# Replacements in a minibinder for a Hint domain

The target is a Hedgehog/Intein (Hint) domain-containing protein from Dinoroseobacter.

Target sequence: MRSHTDIIDFRYHAARKAASRLAGSMEWQVPGFGPETRIMTTLGAIPAGLLRRGDEVITPSGLSCGIEWLDRVGLDADFLASHPNAHPRVIPAGSLGAGLPERDLVVSAGQQMMPGKTTRATPGLPLPPEAVCKVHGFQYTLFHCGRPVQVLAEGVWCPVDELSSLRGRRSA

Starting binder sequence: SKRQTEEMLRATEIAIEIASESKTVEEIRERLNEAMKENPELASALIQLKVALRAFGTPEDFILMLRFLREELEAMQ

Here is the predicted structure of the unmutated complex.
Amino acid sequence: MRSHTDIIDFRYHAARKAASRLAGSMEWQVPGFGPETRIMTTLGAIPAGLLRRGDEVITPSGLSCGIEWLDRVGLDADFLASHPNAHPRVIPAGSLGAGLPERDLVVSAGQQMMPGKTTRATPGLPLPPEAVCKVHGFQYTLFHCGRPVQVLAEGVWCPVDELSSLRGRRSA
Amino acid sequence: SKRQTEEMLRATEIAIEIASESKTVEEIRERLNEAMKENPELASALIQLKVALRAFGTPEDFILMLRFLREELEAMQ
Repeated sequence: MRSHTDIIDFRYHAARKAASRLAGSMEWQVPGFGPETRIMTTLGAIPAGLLRRGDEVITPSGLSCGIEWLDRVGLDADFLASHPNAHPRVIPAGSLGAGLPERDLVVSAGQQMMPGKTTRATPGLPLPPEAVCKVHGFQYTLFHCGRPVQVLAEGVWCPVDELSSLRGRRSA
Repeated sequence: SKRQTEEMLRATEIAIEIASESKTVEEIRERLNEAMKENPELASALIQLKVALRAFGTPEDFILMLRFLREELEAMQ
């Protein structure tokens, strides 16, 4: 019944799923954090622009998870002028209630926030009028830990690498 | 939109060519950056493909996704 050697089938389905997601929406869906948004690590809260592969981020279980992959997406002024949805979103400190976020949380419009409540950074959700920060250049940091996890960004739990299941974790 | 579909299809074809010539996903990423500069009208689509690359460990797995994507986009036209 079940195959423990389904790696090929998993990769096939993961590739098809990623393709379908991209084909279904071609608006700006890039996740990521602004360079000054601080991510909680075992060494304290570190600006996303300073994260490196191997840094240990804190997860909801309290255990850390090493960053296995990290990239930065730089957007210049000409790109941002022609792609207004690529401008960063600023979620003001305290605006989500309970003193959260602890500081202004700067994210891409494609970055989800999870803590069991309606996310404000996901596409299609209402944002405060000051959510869009018009800039003349910007850089997002993207990363994952090799599996789906949530990280703590300015005190708000944010899923990272919702596509990590596409690479497959071998089941032996 | 029809325009966005055409842009993504063109970007996908570029990405397939790049990935087919590349030995590593790192090389694909670098060449996608160059392709964005050479094709500014496709930059949004190419950025989205570059970000999707993070989910794939090899050029071959990325090419598989790109072929499915091309198939779906062609069906939309």

Every complex described here is a computer model, and every effect on binding is a prediction from scoring such models; none of it was measured.

## N33K, K50R and F68V

I hope you don't mind my asking, but do N33K on the binder's helix 2, K50R on helix 3 and F68V on helix 4 together reduce how well the binder holds onto the target?

No, the hold is predicted to become firmer, and this mutant becomes the parent. Lys50 lies only loosely against the target's Asp71, Arg72 and Val73, whereas Arg50 forms a salt bridge with Asp71. Phe68 sits on the target's Tyr12, Ala15 and Arg16; the smaller Val68 keeps Tyr12 and Arg16 and touches Ala19 instead of Ala15. Residue 33 has no steady contact with the target before or after. The new charge pairing at 50 is a plausible source of the gain, but the three replacements are not separated.

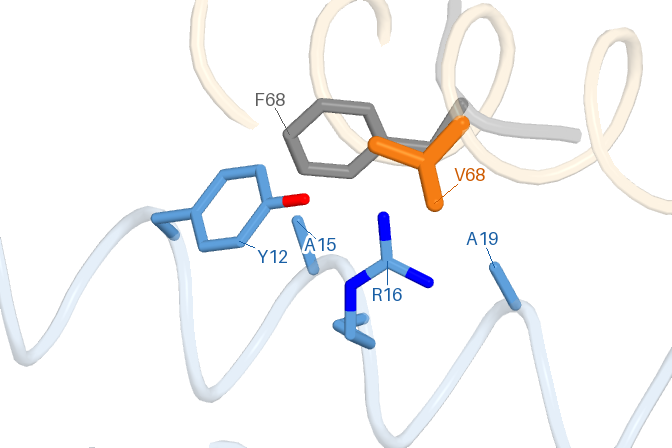
Close-up of F68V, with the old side chain in gray, the new one in orange and the target's Tyr12, Ala15, Arg16 and Ala19 in blue. Dashes in these pictures mark polar contacts in a single prediction; only those that persist from model to model count as bonds in the text.

## R54K and D61T

Should I expect R54K on helix 3 and D61T on helix 4 to leave binding to the target intact, or change it?

Change it, for the worse, and by a large margin in the prediction; the parent stays. In the parent, the binder's Arg54 lies against the target's Trp69 and Leu163 and forms a salt bridge with Asp161, while its backbone hydrogen-bonds to Arg167. The binder's Asp61 forms a salt bridge with the target's Arg11. The mutant's model is too uncertain to show what replaces these contacts. Uncharged Thr61 cannot form a salt bridge with Arg11, which may be part of the loss, though Lys54 could also contribute.

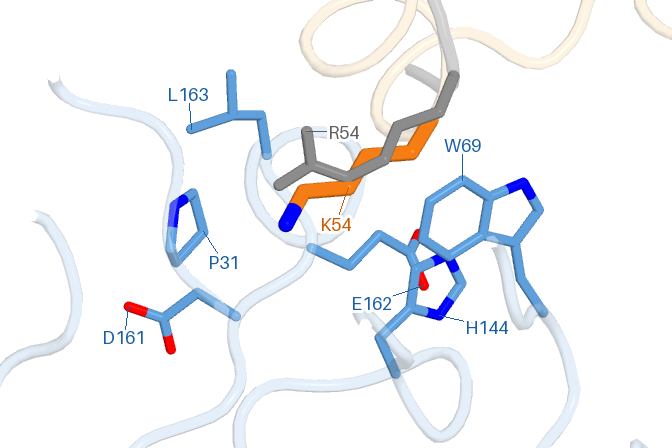
Close-up of R54K with the target's Pro31, Trp69, His144, Asp161, Glu162 and Leu163.

## R50S and L64A

What do R50S on helix 3 and L64A on helix 4 do to the strength of the complex?

They weaken it greatly, according to the prediction, so the parent is unchanged. The binder's Arg50 holds the target's Asp71 through a salt bridge, and its Leu64 covers the target's Arg11, Tyr12 and Ala15. Once more the mutant's placement on the target is not reliable enough to read new contacts from. Both replacements are much smaller side chains, and Ser50 has no charge to offer Asp71, so a loss of contact at both sites is the likely reason. How much each contributes is unknown.

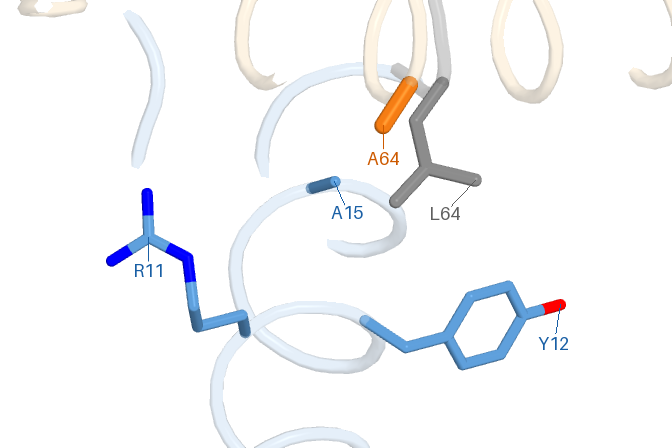
Close-up of L64A with the target's Arg11, Tyr12 and Ala15.

## S44L

I hope you don't mind my asking, but does S44L, on helix 3, reduce how well the binder holds onto the target?

No, the hold is expected to become firmer, and Leu44 is carried forward in the new parent. Ser44 rests on the target's Phe79 and His83. Leu44 keeps both and reaches Trp28 as well. Elsewhere the binder's Met8 comes to rest on the target's Met26, while Gln4 gives up a hydrogen bond to the backbone of that same Met26. As this is a single replacement, the gain belongs to it: a larger, nonpolar side chain probably suits this largely aromatic patch better than a small polar one.

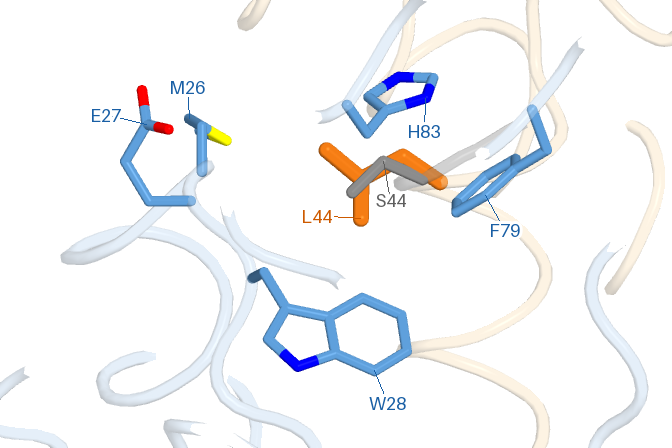
Close-up of S44L with the target's Met26, Glu27, Trp28, Phe79 and His83.

## R54V and D61I

Should I expect R54V on helix 3 and D61I on helix 4 to leave binding to the target intact, or change it?

Change it, for the worse, the prediction says, and the parent remains. Arg54 lies against the target's Trp69 and His144; Val54 keeps only Trp69. Asp61 loses its salt bridge with the target's Arg11, and Ile61 makes just slight contact with Arg11 and Ala15. The binder's Phe56 gains contacts with Ala14 and Ala15 and a backbone hydrogen bond to Arg11, while Met65 leaves Ala18. A nonpolar Ile cannot answer the charge of Arg11, which may outweigh what Phe56 gains, but the share due to Val54 is not isolated.

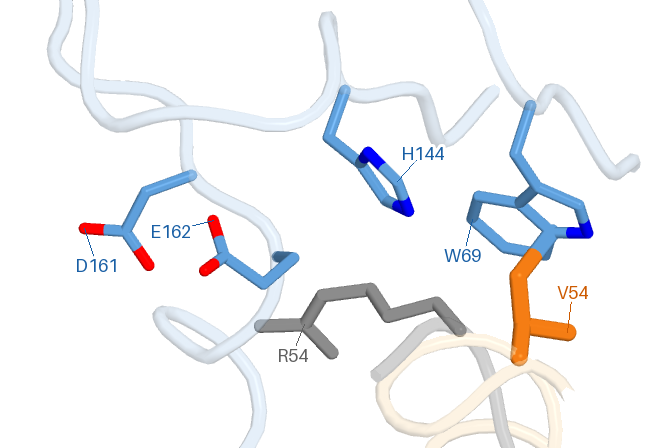
Close-up of R54V with the target's Trp69, His144, Asp161 and Glu162.

## V51M, G57Y and E72N

What do V51M on helix 3, G57Y in the loop after it and E72N on helix 4 do to the strength of the complex?

They weaken it, with a large predicted drop, and the parent stays. Two of the sites look richer in contacts. Met51 keeps the target's Val30 and Leu142 and adds Val73, and Tyr57 packs against and hydrogen-bonds to Arg167, which Gly57 hardly meets. At the third, Glu72 gives up a salt bridge with the target's Arg16 and a hydrogen bond to Ser20; Asn72 has only light contact with Ala19, Ser20 and Ala23. The shorter, uncharged Asn may therefore cost something, but the contacts do not fully explain so large a fall.

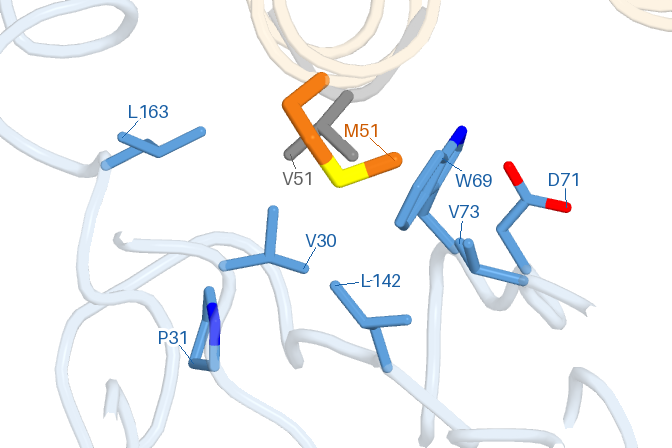
Close-up of V51M with the target's Val30, Pro31, Trp69, Asp71, Val73, Leu142 and Leu163.

## A43R and V68F

I hope you don't mind my asking, but do A43R on helix 3 and V68F on helix 4, the latter restoring the starting residue, reduce how well the binder holds onto the target?

No, the hold is predicted to become firmer, and both replacements pass into the new parent. Ala43 touches only the target's Phe79; Arg43 keeps that contact and adds a salt bridge with Asp76. Phe68 regains Ala15 alongside Tyr12 and Arg16, giving up Val68's contact with Ala19. The binder's Glu72 also settles against Ala23. Opposite charges at 43 and a larger aromatic ring at 68 could each help, and this mutant cannot say which matters more.

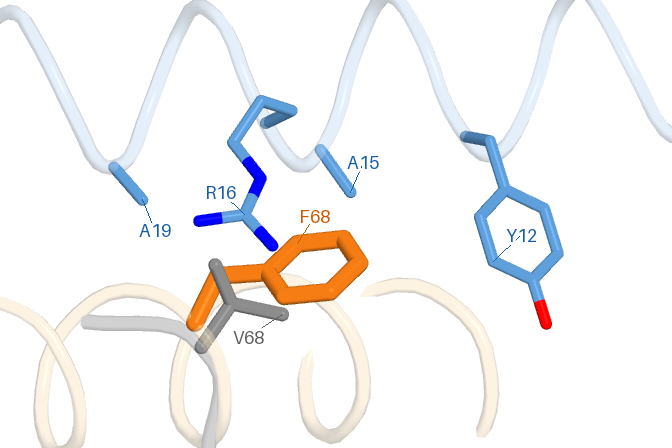
Close-up of V68F with the target's Tyr12, Ala15, Arg16 and Ala19.

## R43Q

Should I expect R43Q, on helix 3, to leave binding to the target intact, or change it?

Leave it intact, or very nearly so, by the prediction; with no gain to carry forward, the parent keeps Arg43. Gln43 loses the salt bridge with the target's Asp76 but still lies against Phe79. This tests the charge at 43 by itself, and the result suggests that the salt bridge adds little overall, perhaps because it is the contact with Phe79 that counts.

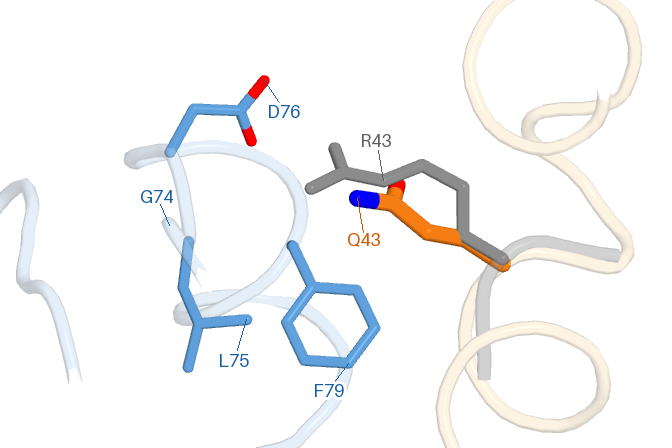
Close-up of R43Q with the target's Gly74, Leu75, Asp76 and Phe79.

## Q4E, R54S and F68W

What do Q4E on helix 1, R54S on helix 3 and F68W on helix 4 do to the strength of the complex?

They are predicted to weaken it, and the parent is kept. Glu4 still rests on the target's Met26 but loses the hydrogen bond that Gln4 makes to Glu27. Ser54 keeps Trp69 and the backbone hydrogen bond to His144, yet no longer packs against His144. Trp68 holds Tyr12 and Arg16 but not Ala15. Each site gives up something, and the short Ser54, unable to cover what Arg54 covers, is one plausible cause among the three.

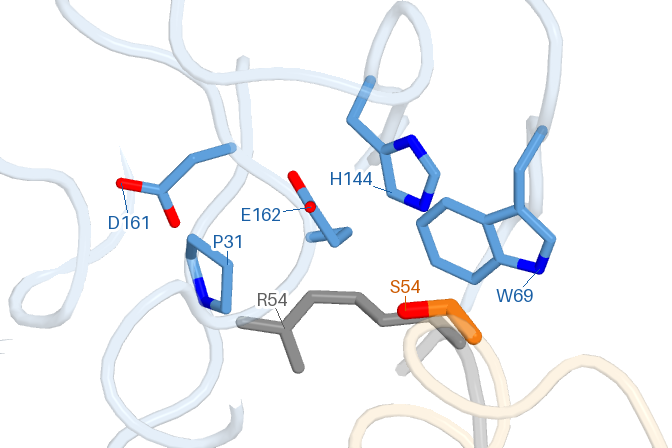
Close-up of R54S with the target's Pro31, Trp69, His144, Asp161 and Glu162.

## A55G and E72M

I hope you don't mind my asking, but do A55G on helix 3 and E72M on helix 4 reduce how well the binder holds onto the target?

No, the hold is essentially unaffected in the prediction, and the parent stays as it is. Ala55 sits on the target's Leu163, while Gly55, which has no side chain to speak of, only grazes Glu162. Met72 loses Glu72's hydrogen bond to Ser20 but keeps its packing on Ser20 and Ala23 and extends to Arg16 and Ala19. The long nonpolar Met may make up for the lost polar contact. A small loss at one site could also be hidden by a small gain at the other.

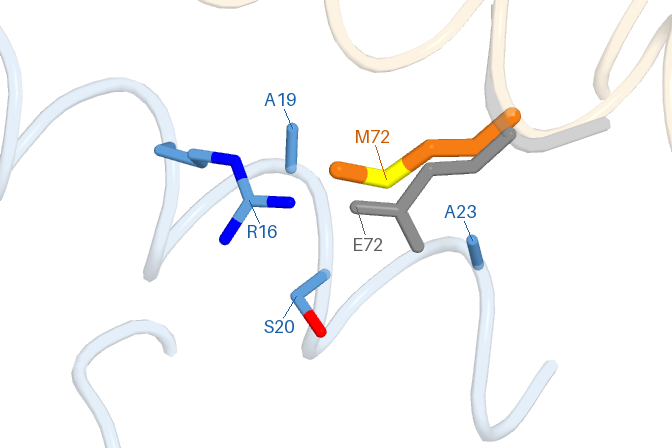
Close-up of E72M with the target's Arg16, Ala19, Ser20 and Ala23.

## Q4E

Should I expect Q4E, on helix 1, to leave binding to the target intact, or change it?

Leave it intact, as far as the prediction can tell, and the parent keeps Gln4. Glu4 stays on the target's Met26, but the hydrogen bond to Glu27 is gone and two negative charges now lie close together. Elsewhere, the binder's Arg54 gains packing and a salt bridge with the target's Asp161. Like charges repel, so some cost at position 4 would be expected; the new contact at 54 may offset it.

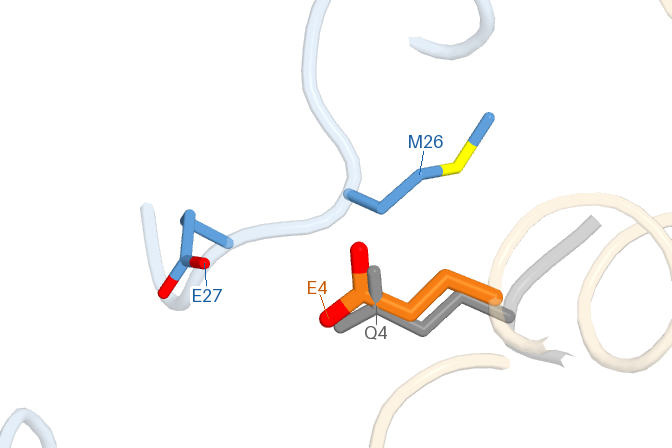
Close-up of Q4E with the target's Met26 and Glu27.

## L44Q

What does L44Q, on helix 3, do to the strength of the complex?

It weakens it, in the prediction, and Leu44 remains in the parent. Gln44 still lies against the target's Trp28, Phe79 and His83, and even adds a hydrogen bond to the backbone of Met26. Meanwhile the binder's Gln4 loses its hydrogen bond to Glu27. The number of partners at 44 has not fallen, so the likelier reason is their character: a polar side chain seems a poorer match than Leu for this mostly aromatic surface.

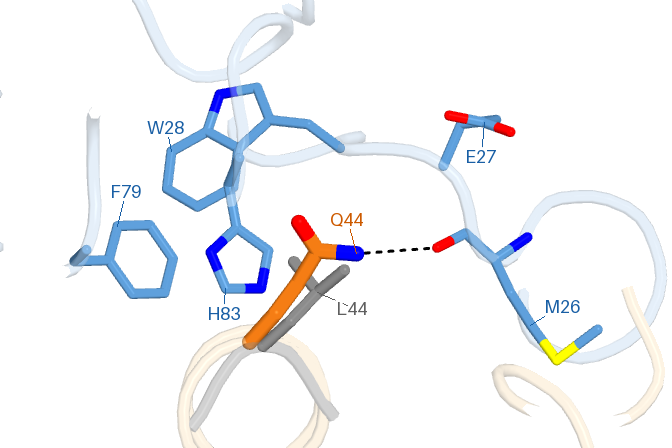
Close-up of L44Q with the target's Met26, Glu27, Trp28, Phe79 and His83.

## R50K

I hope you don't mind my asking, but does R50K, on helix 3, reduce how well the binder holds onto the target?

No, the hold is predicted to be about the same, and the parent keeps Arg50. Lys50 retains the salt bridge with the target's Asp71 but drops Arg50's hydrogen bond to the backbone of Arg72. Elsewhere the binder's Arg43 gains a hydrogen bond to the backbone of Gly74, and its Met76 settles on Ala23. The preserved positive charge facing Asp71 probably explains why so little changes.

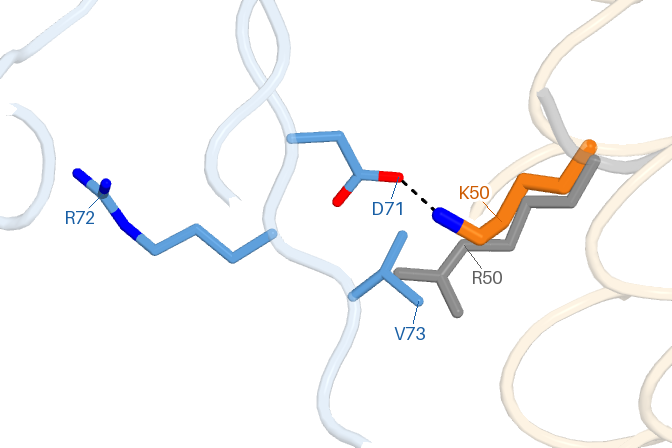
Close-up of R50K with the target's Asp71, Arg72 and Val73.

## A55L

Should I expect A55L, on helix 3, to leave binding to the target intact, or change it?

Leave it intact, the prediction suggests, so the parent still has Ala55. Both Ala55 and the larger Leu55 rest on the target's Leu163, and the only other difference is that the binder's Met76 now touches Ala23. The added bulk finds no new partner at this site, which is probably why it brings no clear benefit.

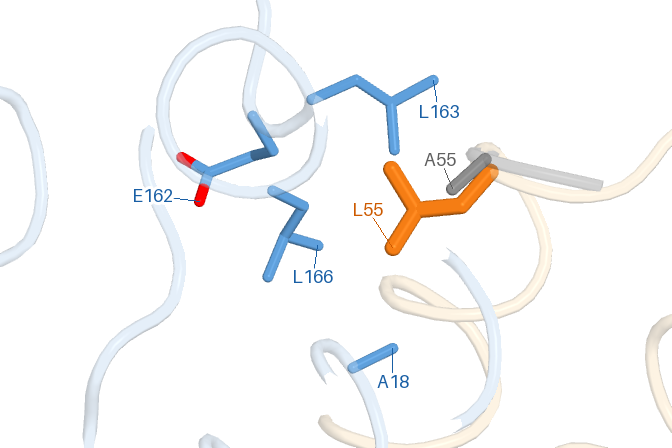
Close-up of A55L with the target's Ala18, Glu162, Leu163 and Leu166.

## I47Y and R50H

What do I47Y and R50H, both on helix 3, do to the strength of the complex?

They weaken it, and the predicted loss is large; the parent stands. Ile47 nestles against the target's Val73 and Phe79. Tyr47 keeps Val73 and gains Trp28 and Val30, but leaves Phe79. His50 hydrogen-bonds to Asp71 in place of Arg50's salt bridge, and the hydrogen bond to the backbone of Arg72 disappears. The binder's Arg54 also loses its backbone hydrogen bond to His144. His carries a positive charge less reliably than Arg, so a weaker grip on Asp71 may contribute, though Tyr47 could be equally to blame.

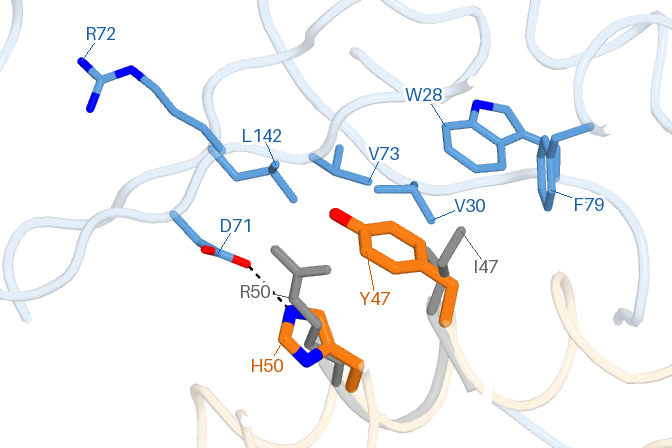
Close-up of I47Y and R50H with the target's Trp28, Val30, Asp71, Arg72, Val73, Phe79 and Leu142.

## Q4E, R54S and F68E

I hope you don't mind my asking, but do Q4E on helix 1, R54S on helix 3 and F68E on helix 4 reduce how well the binder holds onto the target?

Yes, the hold is reduced, by the prediction, and the parent does not change. Glu4 keeps the target's Met26 without the hydrogen bond to Glu27, but Q4E alone left the predicted binding about the same. Suspicion therefore falls on the other two. Ser54 loses its packing on His144, keeping Trp69 and the backbone hydrogen bond. Glu68 gains a hydrogen bond to Tyr12 and keeps Arg16, but loses Ala15. A smaller side chain at 54 and a charged one replacing an aromatic at 68 may both cost binding.

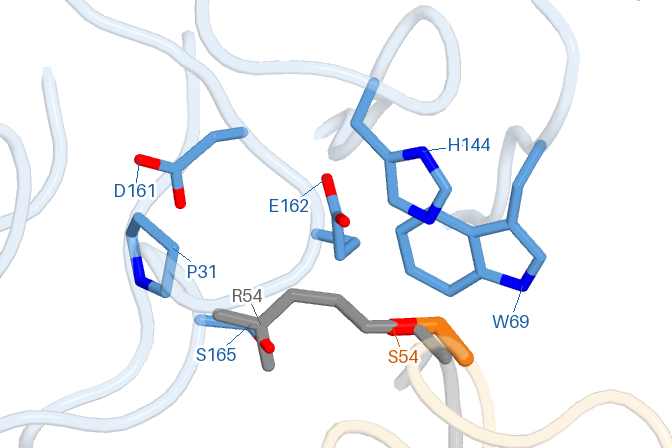
Close-up of R54S with the target's Pro31, Trp69, His144, Asp161, Glu162 and Ser165.

## R29I and L73F

Should I expect R29I on helix 2 and L73F on helix 4 to leave binding to the target intact, or change it?

Change it, for the worse, in the prediction, and the parent is retained. Arg29 forms a salt bridge with the target's Asp71, packs against it and hydrogen-bonds to the backbone of Leu70; Ile29 has no steady contact at all. Phe73 keeps Leu73's contact with Ala23 and adds Met26. Nearby, the binder's Met76 gains Ala23, Gln4 loses its hydrogen bond to Glu27, and Glu72 no longer packs on Ser20. Ile cannot pair with the charge of Asp71, so position 29 is the likelier source of the loss, though not a proven one.

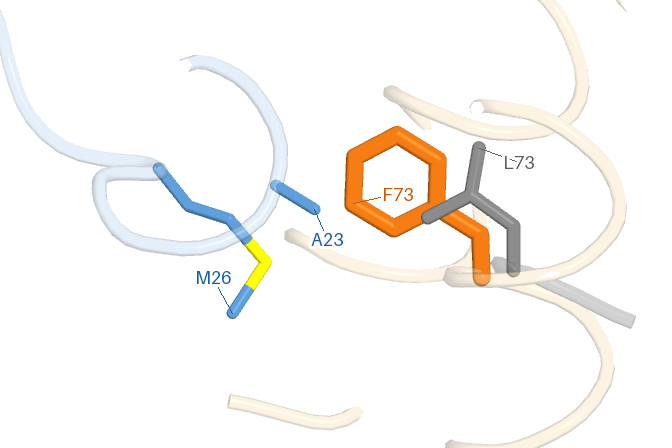
Close-up of L73F with the target's Ala23 and Met26.

## L44Y and F68Y

What do L44Y on helix 3 and F68Y on helix 4 do to the strength of the complex?

They weaken it, the prediction indicates, and the parent keeps Leu44 and Phe68. Tyr44 still covers the target's Trp28, Phe79 and His83 and adds hydrogen bonds to the backbone of Met26 and Trp28. Tyr68 keeps Ala15 and Arg16 but loses Tyr12, and the binder's Gln4 loses its hydrogen bond to Glu27. Both replacements bring a polar hydroxyl to surfaces where a purely nonpolar side chain sat, which may be the cost; the two are not separated.

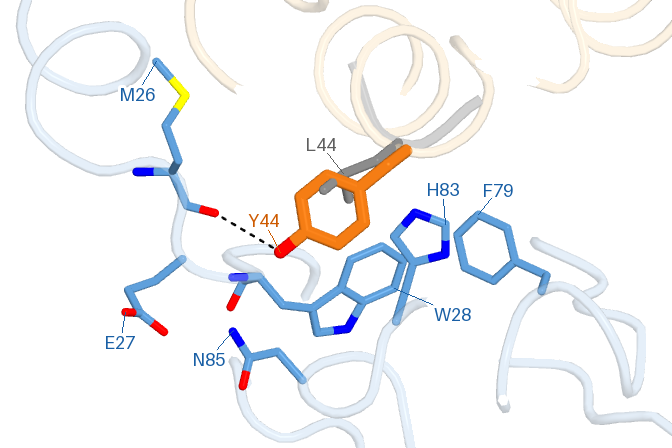
Close-up of L44Y with the target's Met26, Glu27, Trp28, Phe79, His83 and Asn85.

## The best design

The best design is the parent that came out of A43R and V68F. It differs from the start by N33K, A43R, S44L and K50R, with Phe68 back in place, and its binding is predicted to be far better than the starting design's.

Final binder sequence: SKRQTEEMLRATEIAIEIASESKTVEEIRERLKEAMKENPELRLALIQLRVALRAFGTPEDFILMLRFLREELEAMQ

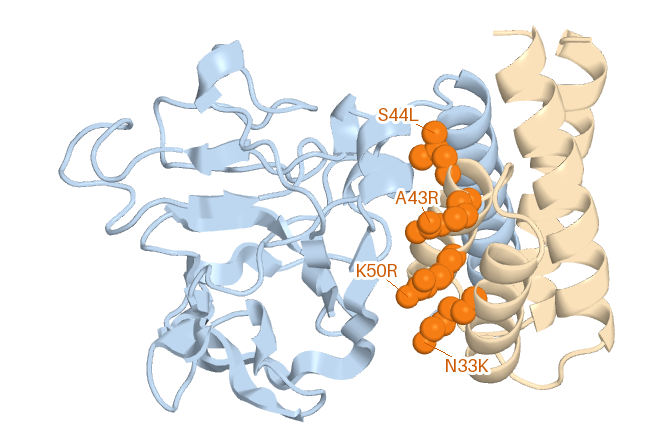
The whole final complex, with the target in pale blue, the binder in pale orange and the side chains that differ from the start shown as orange spheres.

## What this target wants from a binder

The predictions favor a binder whose helix 3 offers a nonpolar side chain to the target's Trp28, Phe79 and His83. Leu44 is the clearest case: it beats Ser and Gln in single replacements, and Tyr fares worse in company with F68Y. Extra hydrogen bonds at 44 do not rescue the polar versions.

They also favor positive charge facing the target's Asp71. At 50, Arg and Lys come out about equal, while Ser and His appear only in mutants that lose heavily alongside a second replacement. Arg29 meets the same Asp71, and replacing it with Ile, together with L73F, is unfavorable. At 43, by contrast, Gln does as well as Arg, so a salt bridge with Asp76 seems optional.

On helix 4, Phe68 is the safest choice for the surface of Tyr12, Ala15 and Arg16. Val is present in one improved mutant and replaced in the next, while Trp, Glu and Tyr occur only in weaker combinations. Asp61, opposite Arg11, and Arg54, near Trp69 and His144, are best left alone: every mutant that changes either is predicted to be worse, though neither was changed by itself. Leu64, Ile47 and Val51 deserve similar caution on thinner evidence, since each was changed only once and in company.

Some positions look forgiving. Gln or Glu serves at 4, and Ala or Leu at 55, with Gly there also tolerated beside E72M. At 72, Met is acceptable in that same pairing, whereas Asn belongs to a mutant that loses heavily.

What to avoid, then, is placing polar groups against the aromatic patch, removing the positive charge that faces Asp71, and trimming the larger side chains that cover the target. A longer list of contacts is not enough by itself: several mutants gain contacts and are still predicted to bind less well.